# Fitting an antibody Fv to a charged helix on a Cucumis oxidoreductase

This site on an iron-sulfur binding oxidoreductase from Cucumis mixes charged and hydrophobic side chains along a helix, flanked by a strand and loops. An antibody must cover the greasy patches while compensating the charges it shields from water. All structures and binding outcomes here are computed predictions, with no experimental measurement behind them.

Target sequence: MSSDFGEHVGEHAGRKYQFRSGGAFRSIDNCAKDRVVVEIATWSLTVVSEKLQVELKLRAVVAAAIALFTKGKLYRFKIQVDAKTNCGSSVQTYDVEVWIPLVGKWEVRSHRLCS

Starting Fv: VH: EVKLHQSGAELVNPGASVKISCKAPGYSFINAFMEWVKQRPGHGLEWIGEIHPESDIINYNEKFKDKATFTADTSSNTAYMQLSSLTSDDSAVYYCAKFSFGYWGQGTTVTVSS VL: DIELTQSPSSMYASLGERVTITCKASQDVSTWLNWFQQKPGKSPKTLIYHATNLQDGVPSRFSGSGSGQDYSLIISSLEFEDMGIYYCLQTLYPPLTFGGGTKLELK

Predicted starting complex, target first:
């Protein structure tokens, strides 16, 4: 639906995306420069950093996808970070899933260090 | 609580430049946009722009792109906004903010003499 | 640019009264809408972020609601310290934009 002029089901950052029923994920184009992606991913790193007791600095959002639900939006991010511990720093990549409800607080649903 | 500390009031001549600083705790400095806001009596609040210090993403309000320049120094956890070619319209209180405007600096008053 | 229209521009209310302030966006802002209070000579203090979330340290008498283009700030029981100017702010689309403010005065 590359030339669709009608309303789509759901949106990210005001841009409308065509979604399949059942909450399927769609990739977010140019995610590394997307203000909304960067804000949510950065927030998620503060949560993950606190849980792991490791300083995580955003390097780049490598990939992002969104799924829409009636009560909110679910984001998946692949985030490249600089991880700093008391033993030194390293570049790591995390998969992070963030729930953004229509009502209520944002929630990191999962995080995983990629190998 | 995140505490943002801005540099002090400035009294400057027309045509000059001024550089306002905003210091944040080191952990919070790198993991959120630093926002810049202008407030004048009778003109409300205006977003000047933002900088993401670690990733170097910078977004300017088009209205201010030839007026303001953002930089950041991650070693000192300080963001800067330079205002150039000052006129009386630039006399205002300027704020920094972080964490989706969850925390605001104390404000920096810039007065451009006539 | 997204325009935010606050209503009312000013109001009087009594202690203990329920107060509702509205913010209408010129287009859908998808709950990327904050509320903050500013008292004379002071920096802004954020009350609500992302339409419904109470900022840390803000009394629970404050709440936010809304979606799409229509948002509300509610003070369930007005207290003397709640006097000031209330603003909405959309954070979805650059340039980020502010409402014109609502001045809240006690009777």
């Amino acid at each position: 639906m590359s030339s669709d002029f009608g309303e789509h089901v759901g949106e990210h950052a005001g841009r409308k995306y065509q979604f399949r029923s059942g909450g399927a994920f769609r990739s977010i184009d140019n995610c590394a420069k997307d203000r909304v992606v960067v804000e949510i991913a950065t927030w998620s790193l503060t949560v993950v950093s606190e849980k792991l007791q490791v300083e995580l600095k955003l390097r780049a959002v490598v990939a992002a996808a969104i799924a829409l639900f009636t009560k909110g939006k679910l984001y998946r991010f692949k985030i490249q970070v600089d991880a700093k511990t008391n033993c030194g720093s390293s570049v790591q990549t995390y998969d992070v899933e963030v729930w953004i409800p229509l009502v209520g607080k944002w929630e990191v649903r999962s995080h995983r260090l990629c190998s | 609580e995140v505490k943002l500390h801005q540099s002090g009031a400035e009294l400057v001549n027309p045509g000059a430049s001024v550089k306002i600083s905003c210091k944040a705790p080191g952990y919070s400095f790198i993991n959120a946009f630093m926002e810049w806001v202008k407030q004048r009596p009778g003109h409300g609040l205006e977003w000047i722009g933002e900088i993401h210090p670690e990733s170097d993403i910078i977004n300017y309000n088009e209205k201010f792109k030839d007026k303001a320049t953002f930089t950041a120094d991650t070693s000192s956890n300080t963001a800067y906004m330079q205002l150039s070619s000052l006129t009386s319209d630039d006399s205002a209180v300027y704020y920094c903010a972080k964490f989706s405007f969850g925390y605001w600096g104390q404000g920096t008053t810039v007065t451009v003499s006539s | 640019d997204i325009e935010l229209t606050q209503s009312p521009s000013s109001m009087y209310a009594s202690l203990g009264e329920r107060v509702t302030i509205t913010c209408k966006a010129s287009q859908d802002v998808s709950t990327w809408l904050n509320w903050f209070q500013q008292k004379p000579g002071k920096s802004p203090k954020t009350l609500i972020y992302h339409a419904t979330n109470l900022q840390d340290g803000v009394p629970s008498r404050f709440s936010g609601s809304g979606s799409g283009q229509d948002y509300s700030l509610i003070i369930s029981s007005l207290e003397f310290e709640d006097m000031g100017i209330y603003y909405c702010l959309q954070t979805l689309y650059p340039p980020l934009t502010f409402g014109g403010g609502t001045k809240l005065e006690l009777k």

Numbering is sequential along each chain and follows no antibody scheme. Binder residues are labelled heavy or light, and all others are the target's. Each variant is made from the baseline, the best design so far.

## 1. Heavy Ile57Tyr/Ser100Lys

Heavy Ile57, in CDR-H2, rests against target Val38, and heavy Ser100, in CDR-H3, hydrogen-bonds to Glu39. In terms of predicted binding, these replacements make the Fv far inferior to the baseline.

No reliable pose emerges. Lysine could in principle pair with Glu39, but one or both larger side chains may lack room.

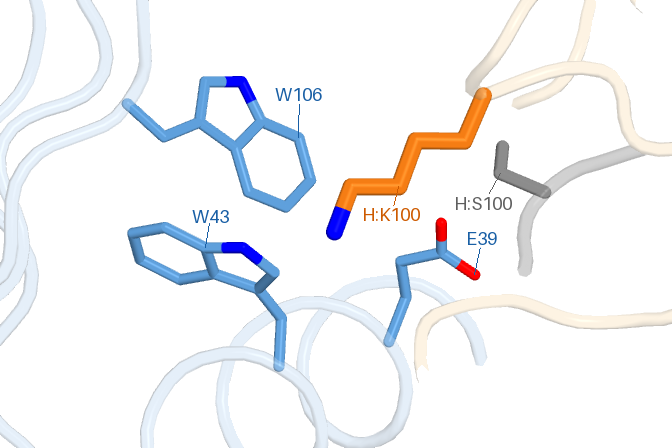
Heavy Ser100Lys near Glu39, Trp43 and Trp106, with the old side chain gray, the new one orange and target residues blue. These views use one predicted model apiece and draw its polar contacts as dashes; only those that persist from model to model count as bonds in the text.

## 2. Heavy Ile30Asp, light Thr31Ile

Heavy Ile30, in CDR-H1, lies against Lys57, while light Thr31, in CDR-L1, grazes Leu102. Computationally, the variant binds more favorably and becomes the baseline.

Heavy Asp30 adds a salt bridge to Lys57, and light Ile31 packs against Leu102. Nearby, light Ser30 switches its hydrogen bond from Glu11 to Lys73. Both replacements match their partners chemically, so either could supply the gain.

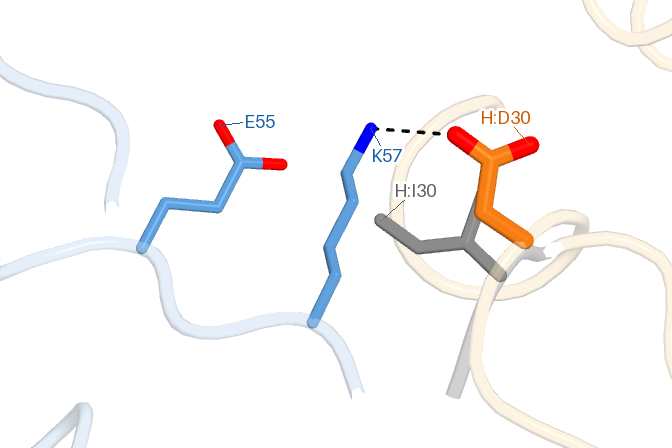
Heavy Ile30Asp with target Glu55 and Lys57.

## 3. Heavy Glu50Asp/His52Val

In CDR-H2, heavy Glu50 forms a salt bridge with Arg35, and heavy His52 contacts Val38 and Leu58 while hydrogen-bonding to Thr42. Under these replacements, the interface is predicted to become much weaker, and the baseline stands.

The Fv cannot be placed with confidence. Aspartate may fall short of Arg35, and valine's side chain cannot hydrogen-bond.

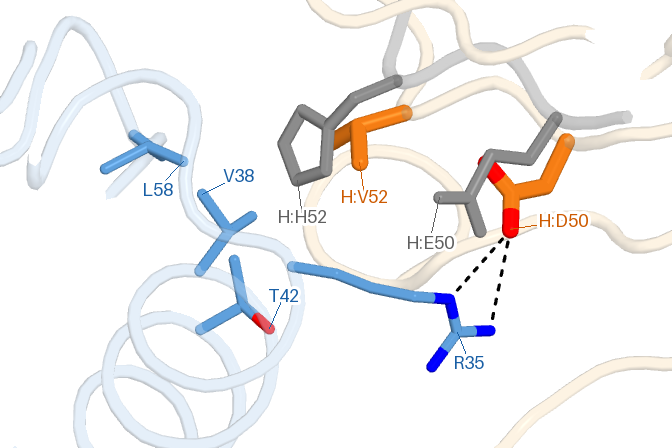
Heavy Glu50Asp/His52Val with target Arg35, Val38, Thr42 and Leu58.

## 4. Light Tyr93Ser

Here serine replaces light Tyr93, which lies against Gly14 from CDR-L3. Predicted binding is greatly enhanced, and the replacement is carried forward.

Light Ser93 only brushes Ala13, while light Ile31 gains contact with Trp106 and light Ser30 loses its bond to Lys73. These shifts hardly explain so large a gain; perhaps removing the ring lets the light chain settle better.

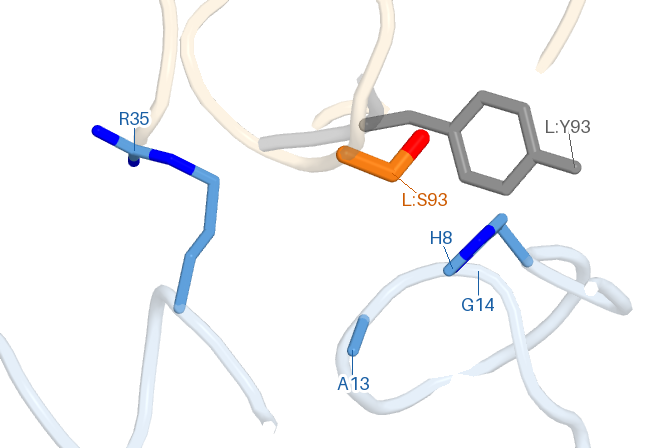
Light Tyr93Ser with target His8, Ala13, Gly14 and Arg35.

## 5. Heavy His52Tyr/Glu54Gln

Heavy His52 touches Val38, Thr42 and Leu58, and heavy Glu54 lies against Lys57, close to the like charge of Asp82. The variant is expected to leave the Fv better able to bind, and it becomes the baseline.

Heavy Tyr52 preserves the histidine's contacts, and heavy Gln54 hydrogen-bonds to Asp82. Heavy Asn31 and heavy Ser55 also gain bonds to the Leu58 backbone. Relief of repulsion is a plausible cause, though the tyrosine may contribute.

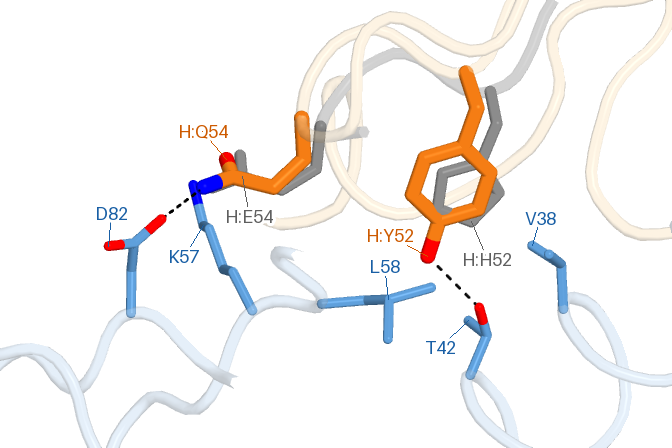
Heavy His52Tyr/Glu54Gln with target Val38, Thr42, Lys57, Leu58 and Asp82.

## 6. Heavy Asn31Thr/Gln54Glu/Ser55Asp, light Leu92Phe

Heavy Asn31 and heavy Ser55 bond to the strand backbone at Leu58, heavy Gln54 bonds to Asp82, and light Leu92 touches Ala13. For modelled binding, these replacements make the Fv far inferior to the baseline.

The pose is uncertain. Adjacent acids near Asp82 may be repelled, but their effect cannot be separated from the other replacements.

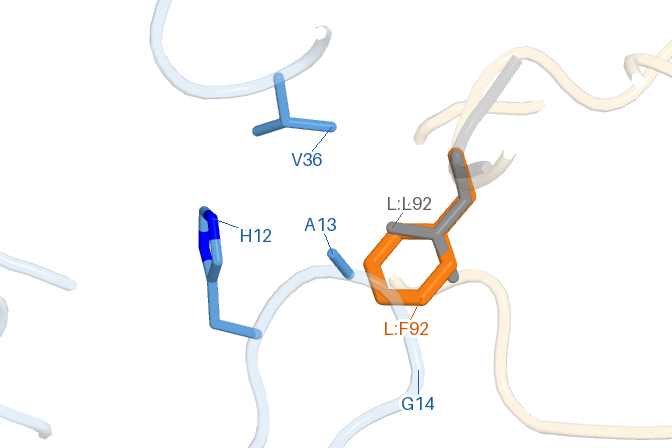
Light Leu92Phe, overlaid on the baseline pose, with target His12, Ala13, Gly14 and Val36.

## 7. Heavy Ile57Ala/Asn59Glu, light Gln27Ser/Thr91Gln

Heavy Ile57 covers Val38, and the backbone of light Thr91 bonds to Arg35. Heavy Asn59 and light Gln27 merely skim Lys33 and Gly14, respectively. Computationally, the variant binds much less favorably than the baseline.

With no dependable pose, the cause stays open. Alanine may uncover Val38, or glutamine may crowd Arg35.

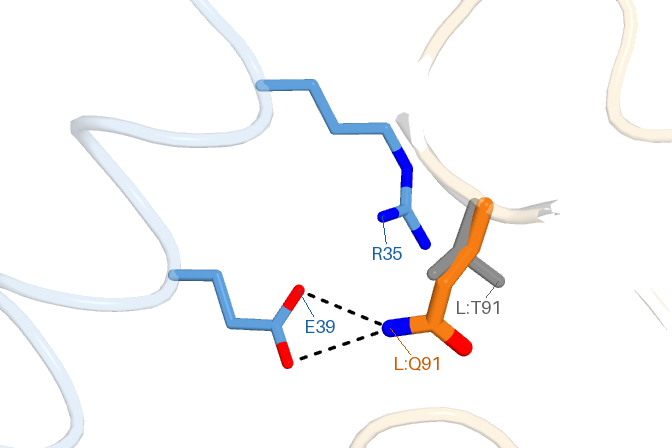
Light Thr91Gln with target Arg35 and Glu39.

## 8. Heavy Tyr52Trp/Ser55Trp

Heavy Tyr52 sits against Val38 and Leu58 and bonds to Thr42, while heavy Ser55 bonds to the backbone of Leu58 and Arg59. With tryptophan at both positions, the interface is predicted to become far weaker, so neither is kept.

No convincing complex results. Two indole rings so close together probably exceed the space between helix and strand.

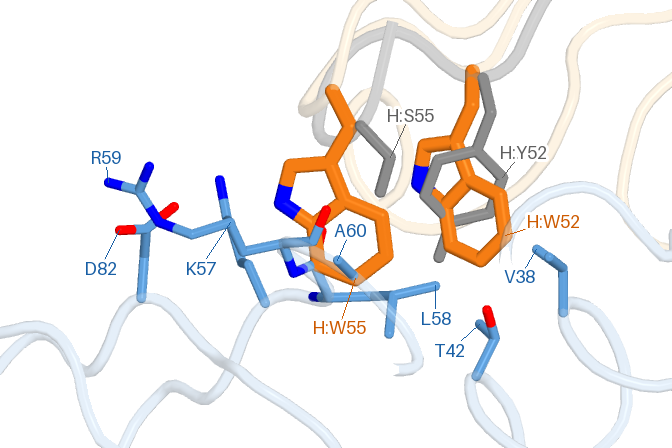
Heavy Tyr52Trp/Ser55Trp, overlaid on the baseline pose, with target Val38, Thr42, Lys57, Leu58, Arg59, Ala60 and Asp82.

## 9. Heavy Asn31Val/Tyr52Gln

Here the replacements remove heavy Asn31, which contacts Lys57 and the Leu58 backbone, and heavy Tyr52, which spans Val38, Thr42 and Leu58. Predicted binding is sharply diminished, and the baseline stays.

Heavy Val31 meets Leu58, but heavy Gln52 scarcely reaches Val38, and heavy Gln54 loses Lys57 and Asp82. Losing the ring and several polar contacts likely loosens this region.

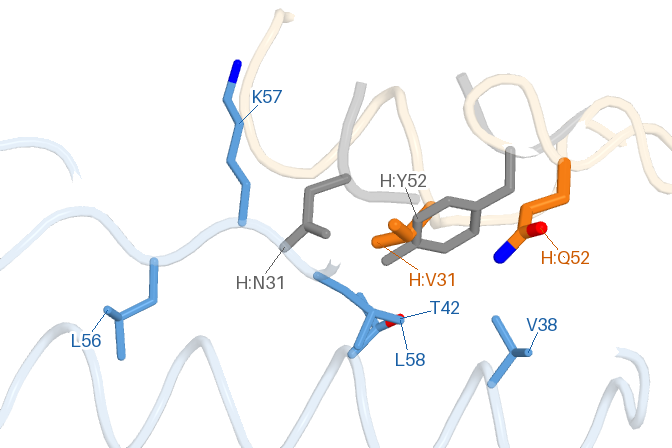
Heavy Asn31Val/Tyr52Gln with target Val38, Thr42, Leu56, Lys57 and Leu58.

## 10. Light Gln27Ser/Thr91Glu

Light Gln27 grazes Gly14, and light Thr91 bonds through its backbone to Arg35. The variant is expected to leave the Fv less able to bind than the baseline.

Light Ser27 makes no lasting contact. Light Glu91 keeps the backbone bond but brings negative charge near Glu39, which loses its bond to heavy Ser100. Repulsion is the likely cost.

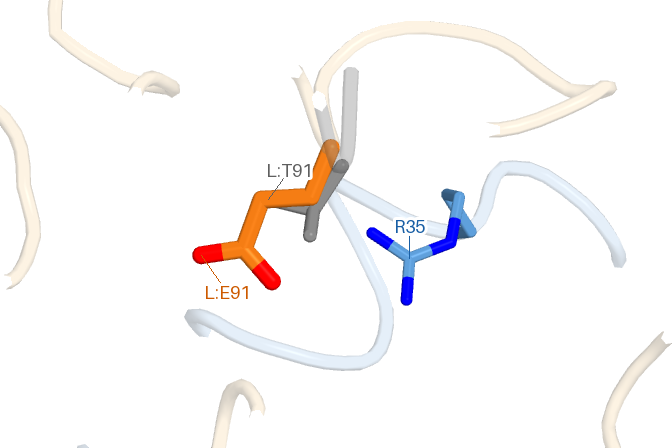
Light Thr91Glu with target Arg35.

## 11. Heavy Ser55Tyr/Ser100Arg

Heavy Ser55 bonds to the backbone of Leu58 and Arg59, and heavy Ser100 to Glu39. In predicted binding, replacing both makes the Fv inferior to the baseline.

Heavy Tyr55 packs broadly across helix and strand and bonds to the backbone of Ala32 and Val61. Yet heavy Arg100 only skims Glu39 and Trp43, and packing is lost at heavy Gln54, heavy Ile57 and light Ile31. The added bulk may displace its neighbors.

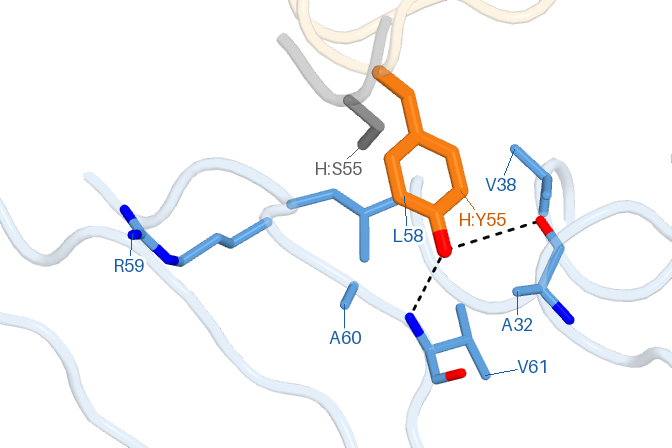
Heavy Ser55Tyr with target Ala32, Val38, Leu58, Arg59, Ala60 and Val61.

## 12. Light Ile31Val/Leu92Met

Light Ile31 rests on Leu102 and Trp106, and light Leu92 on Ala13. Computationally, the variant binds comparably to the baseline, which is retained.

Light Val31 has no steady contact, whereas light Met92 reaches both Ala13 and Gly14. The loss and gain may cancel, or neither may matter much.

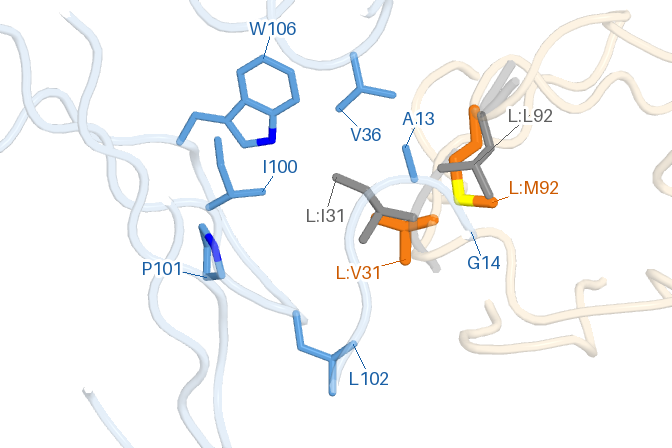
Light Ile31Val/Leu92Met with target residues including Ala13, Gly14, Leu102 and Trp106.

## 13. Heavy Phe33Met/Ile57Phe

Heavy Phe33, in CDR-H1, lies across Arg35, Val38 and Glu39, with heavy Ile57 also on Val38. Under these replacements, the modelled interface becomes weaker, and they are dropped.

Heavy Phe57 spreads onto Lys33, Asp34 and Arg35, but heavy Met33 and heavy Tyr52 both lose Val38. Heavy Asn31 lets go of the strand, and heavy Asp30 approaches Glu55. Poorer seating around Val38 may outweigh the new packing.

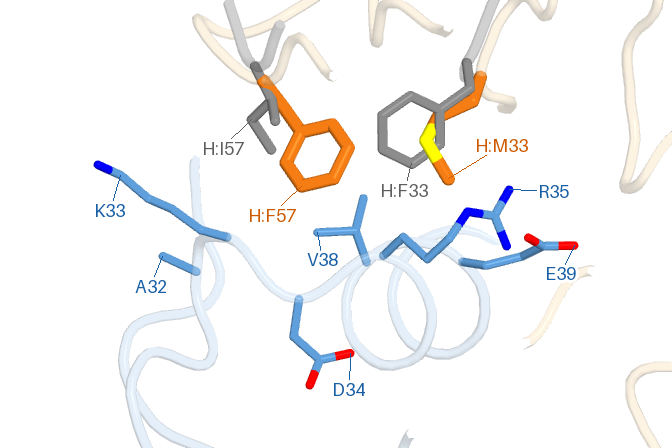
Heavy Phe33Met/Ile57Phe with target Ala32, Lys33, Asp34, Arg35, Val38 and Glu39.

## 14. Heavy Asp30Asn, light Leu96Phe

Here the replacements fall on heavy Asp30, the salt-bridge partner of Lys57, and light Leu96, which lies against Arg35. Predicted binding is greatly diminished, leaving the baseline unchanged.

No trustworthy pose is found. The earlier heavy Ile30 gave a pose without that salt bridge, so lost charge seems an incomplete explanation; phenylalanine may also crowd Arg35.

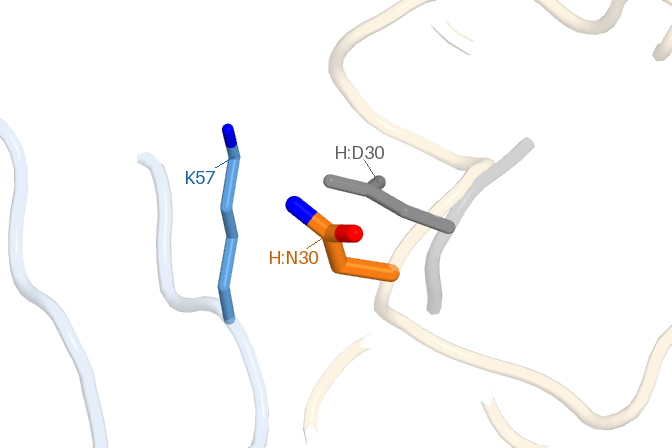
Heavy Asp30Asn with target Lys57.

## 15. Heavy Ala32Gly/Ser55Val, light Thr91Ser/Pro94Leu

Heavy Ala32 has no steady contact, heavy Ser55 bonds to the strand backbone, and light Thr91 and light Pro94 both meet Arg35. The variant is expected to leave the Fv better able to bind, and it becomes the baseline.

Heavy Gly32 grazes Thr42, against which heavy Tyr52 now packs. Heavy Val55 contacts Leu58, and its backbone and that of heavy Asp56 bond to Lys33, although heavy Asn31 loses the strand. Both light replacements preserve the Arg35 contacts. CDR-H2 may sit better, but no single replacement can take the credit.

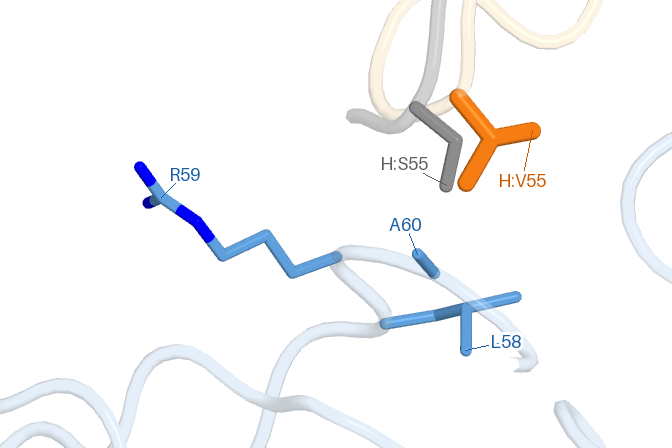
Heavy Ser55Val with target Leu58, Arg59 and Ala60.

## What the target asks of a binder

Variant 15 is the best design, predicted to bind far better than the start. It carries heavy Ile30Asp/Ala32Gly/His52Tyr/Glu54Gln/Ser55Val and light Thr31Ile/Thr91Ser/Tyr93Ser/Pro94Leu.

Final Fv: VH: EVKLHQSGAELVNPGASVKISCKAPGYSFDNGFMEWVKQRPGHGLEWIGEIYPQVDIINYNEKFKDKATFTADTSSNTAYMQLSSLTSDDSAVYYCAKFSFGYWGQGTTVTVSS VL: DIELTQSPSSMYASLGERVTITCKASQDVSIWLNWFQQKPGKSPKTLIYHATNLQDGVPSRFSGSGSGQDYSLIISSLEFEDMGIYYCLQSLSLPLTFGGGTKLELK

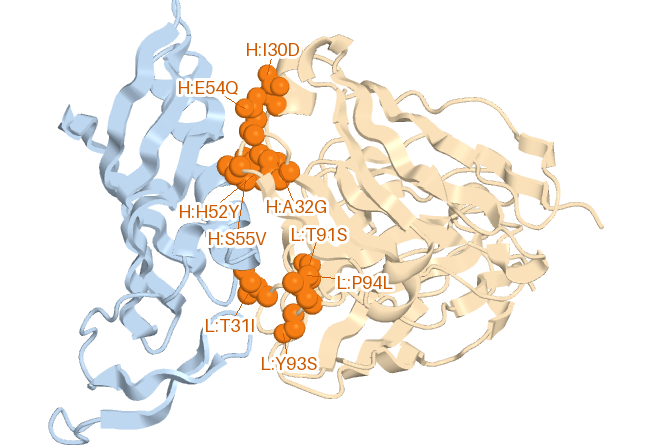
The final complex, with the target pale blue, the binder pale orange and side chains that differ from the start as orange spheres.

The predictions favor enclosing target Arg35 with acids at heavy 35 and 50, aliphatic side chains at light 94 and 96, and the backbone of light 91. Aromatic rings at heavy 33, heavy 52 and light 32 cover the helix, with heavy 52 also hydrogen-bonding to Thr42. Around this core, they favor an acid at heavy 30 for Lys57, a neutral amide at heavy 54, a compact residue at heavy 55, serine at heavy 100 for Glu39, and a hydrophobic side chain at light 31.

Serine in place of tyrosine at light 93 is the only preference isolated by a single replacement; the rest are inferred from contacts and combined changes. On that evidence, the predictions argue against new acids near Glu39 or Asp82, long basic side chains at heavy 100, large rings at heavy 55 and 57, and loss of the rings at heavy 33 and 52.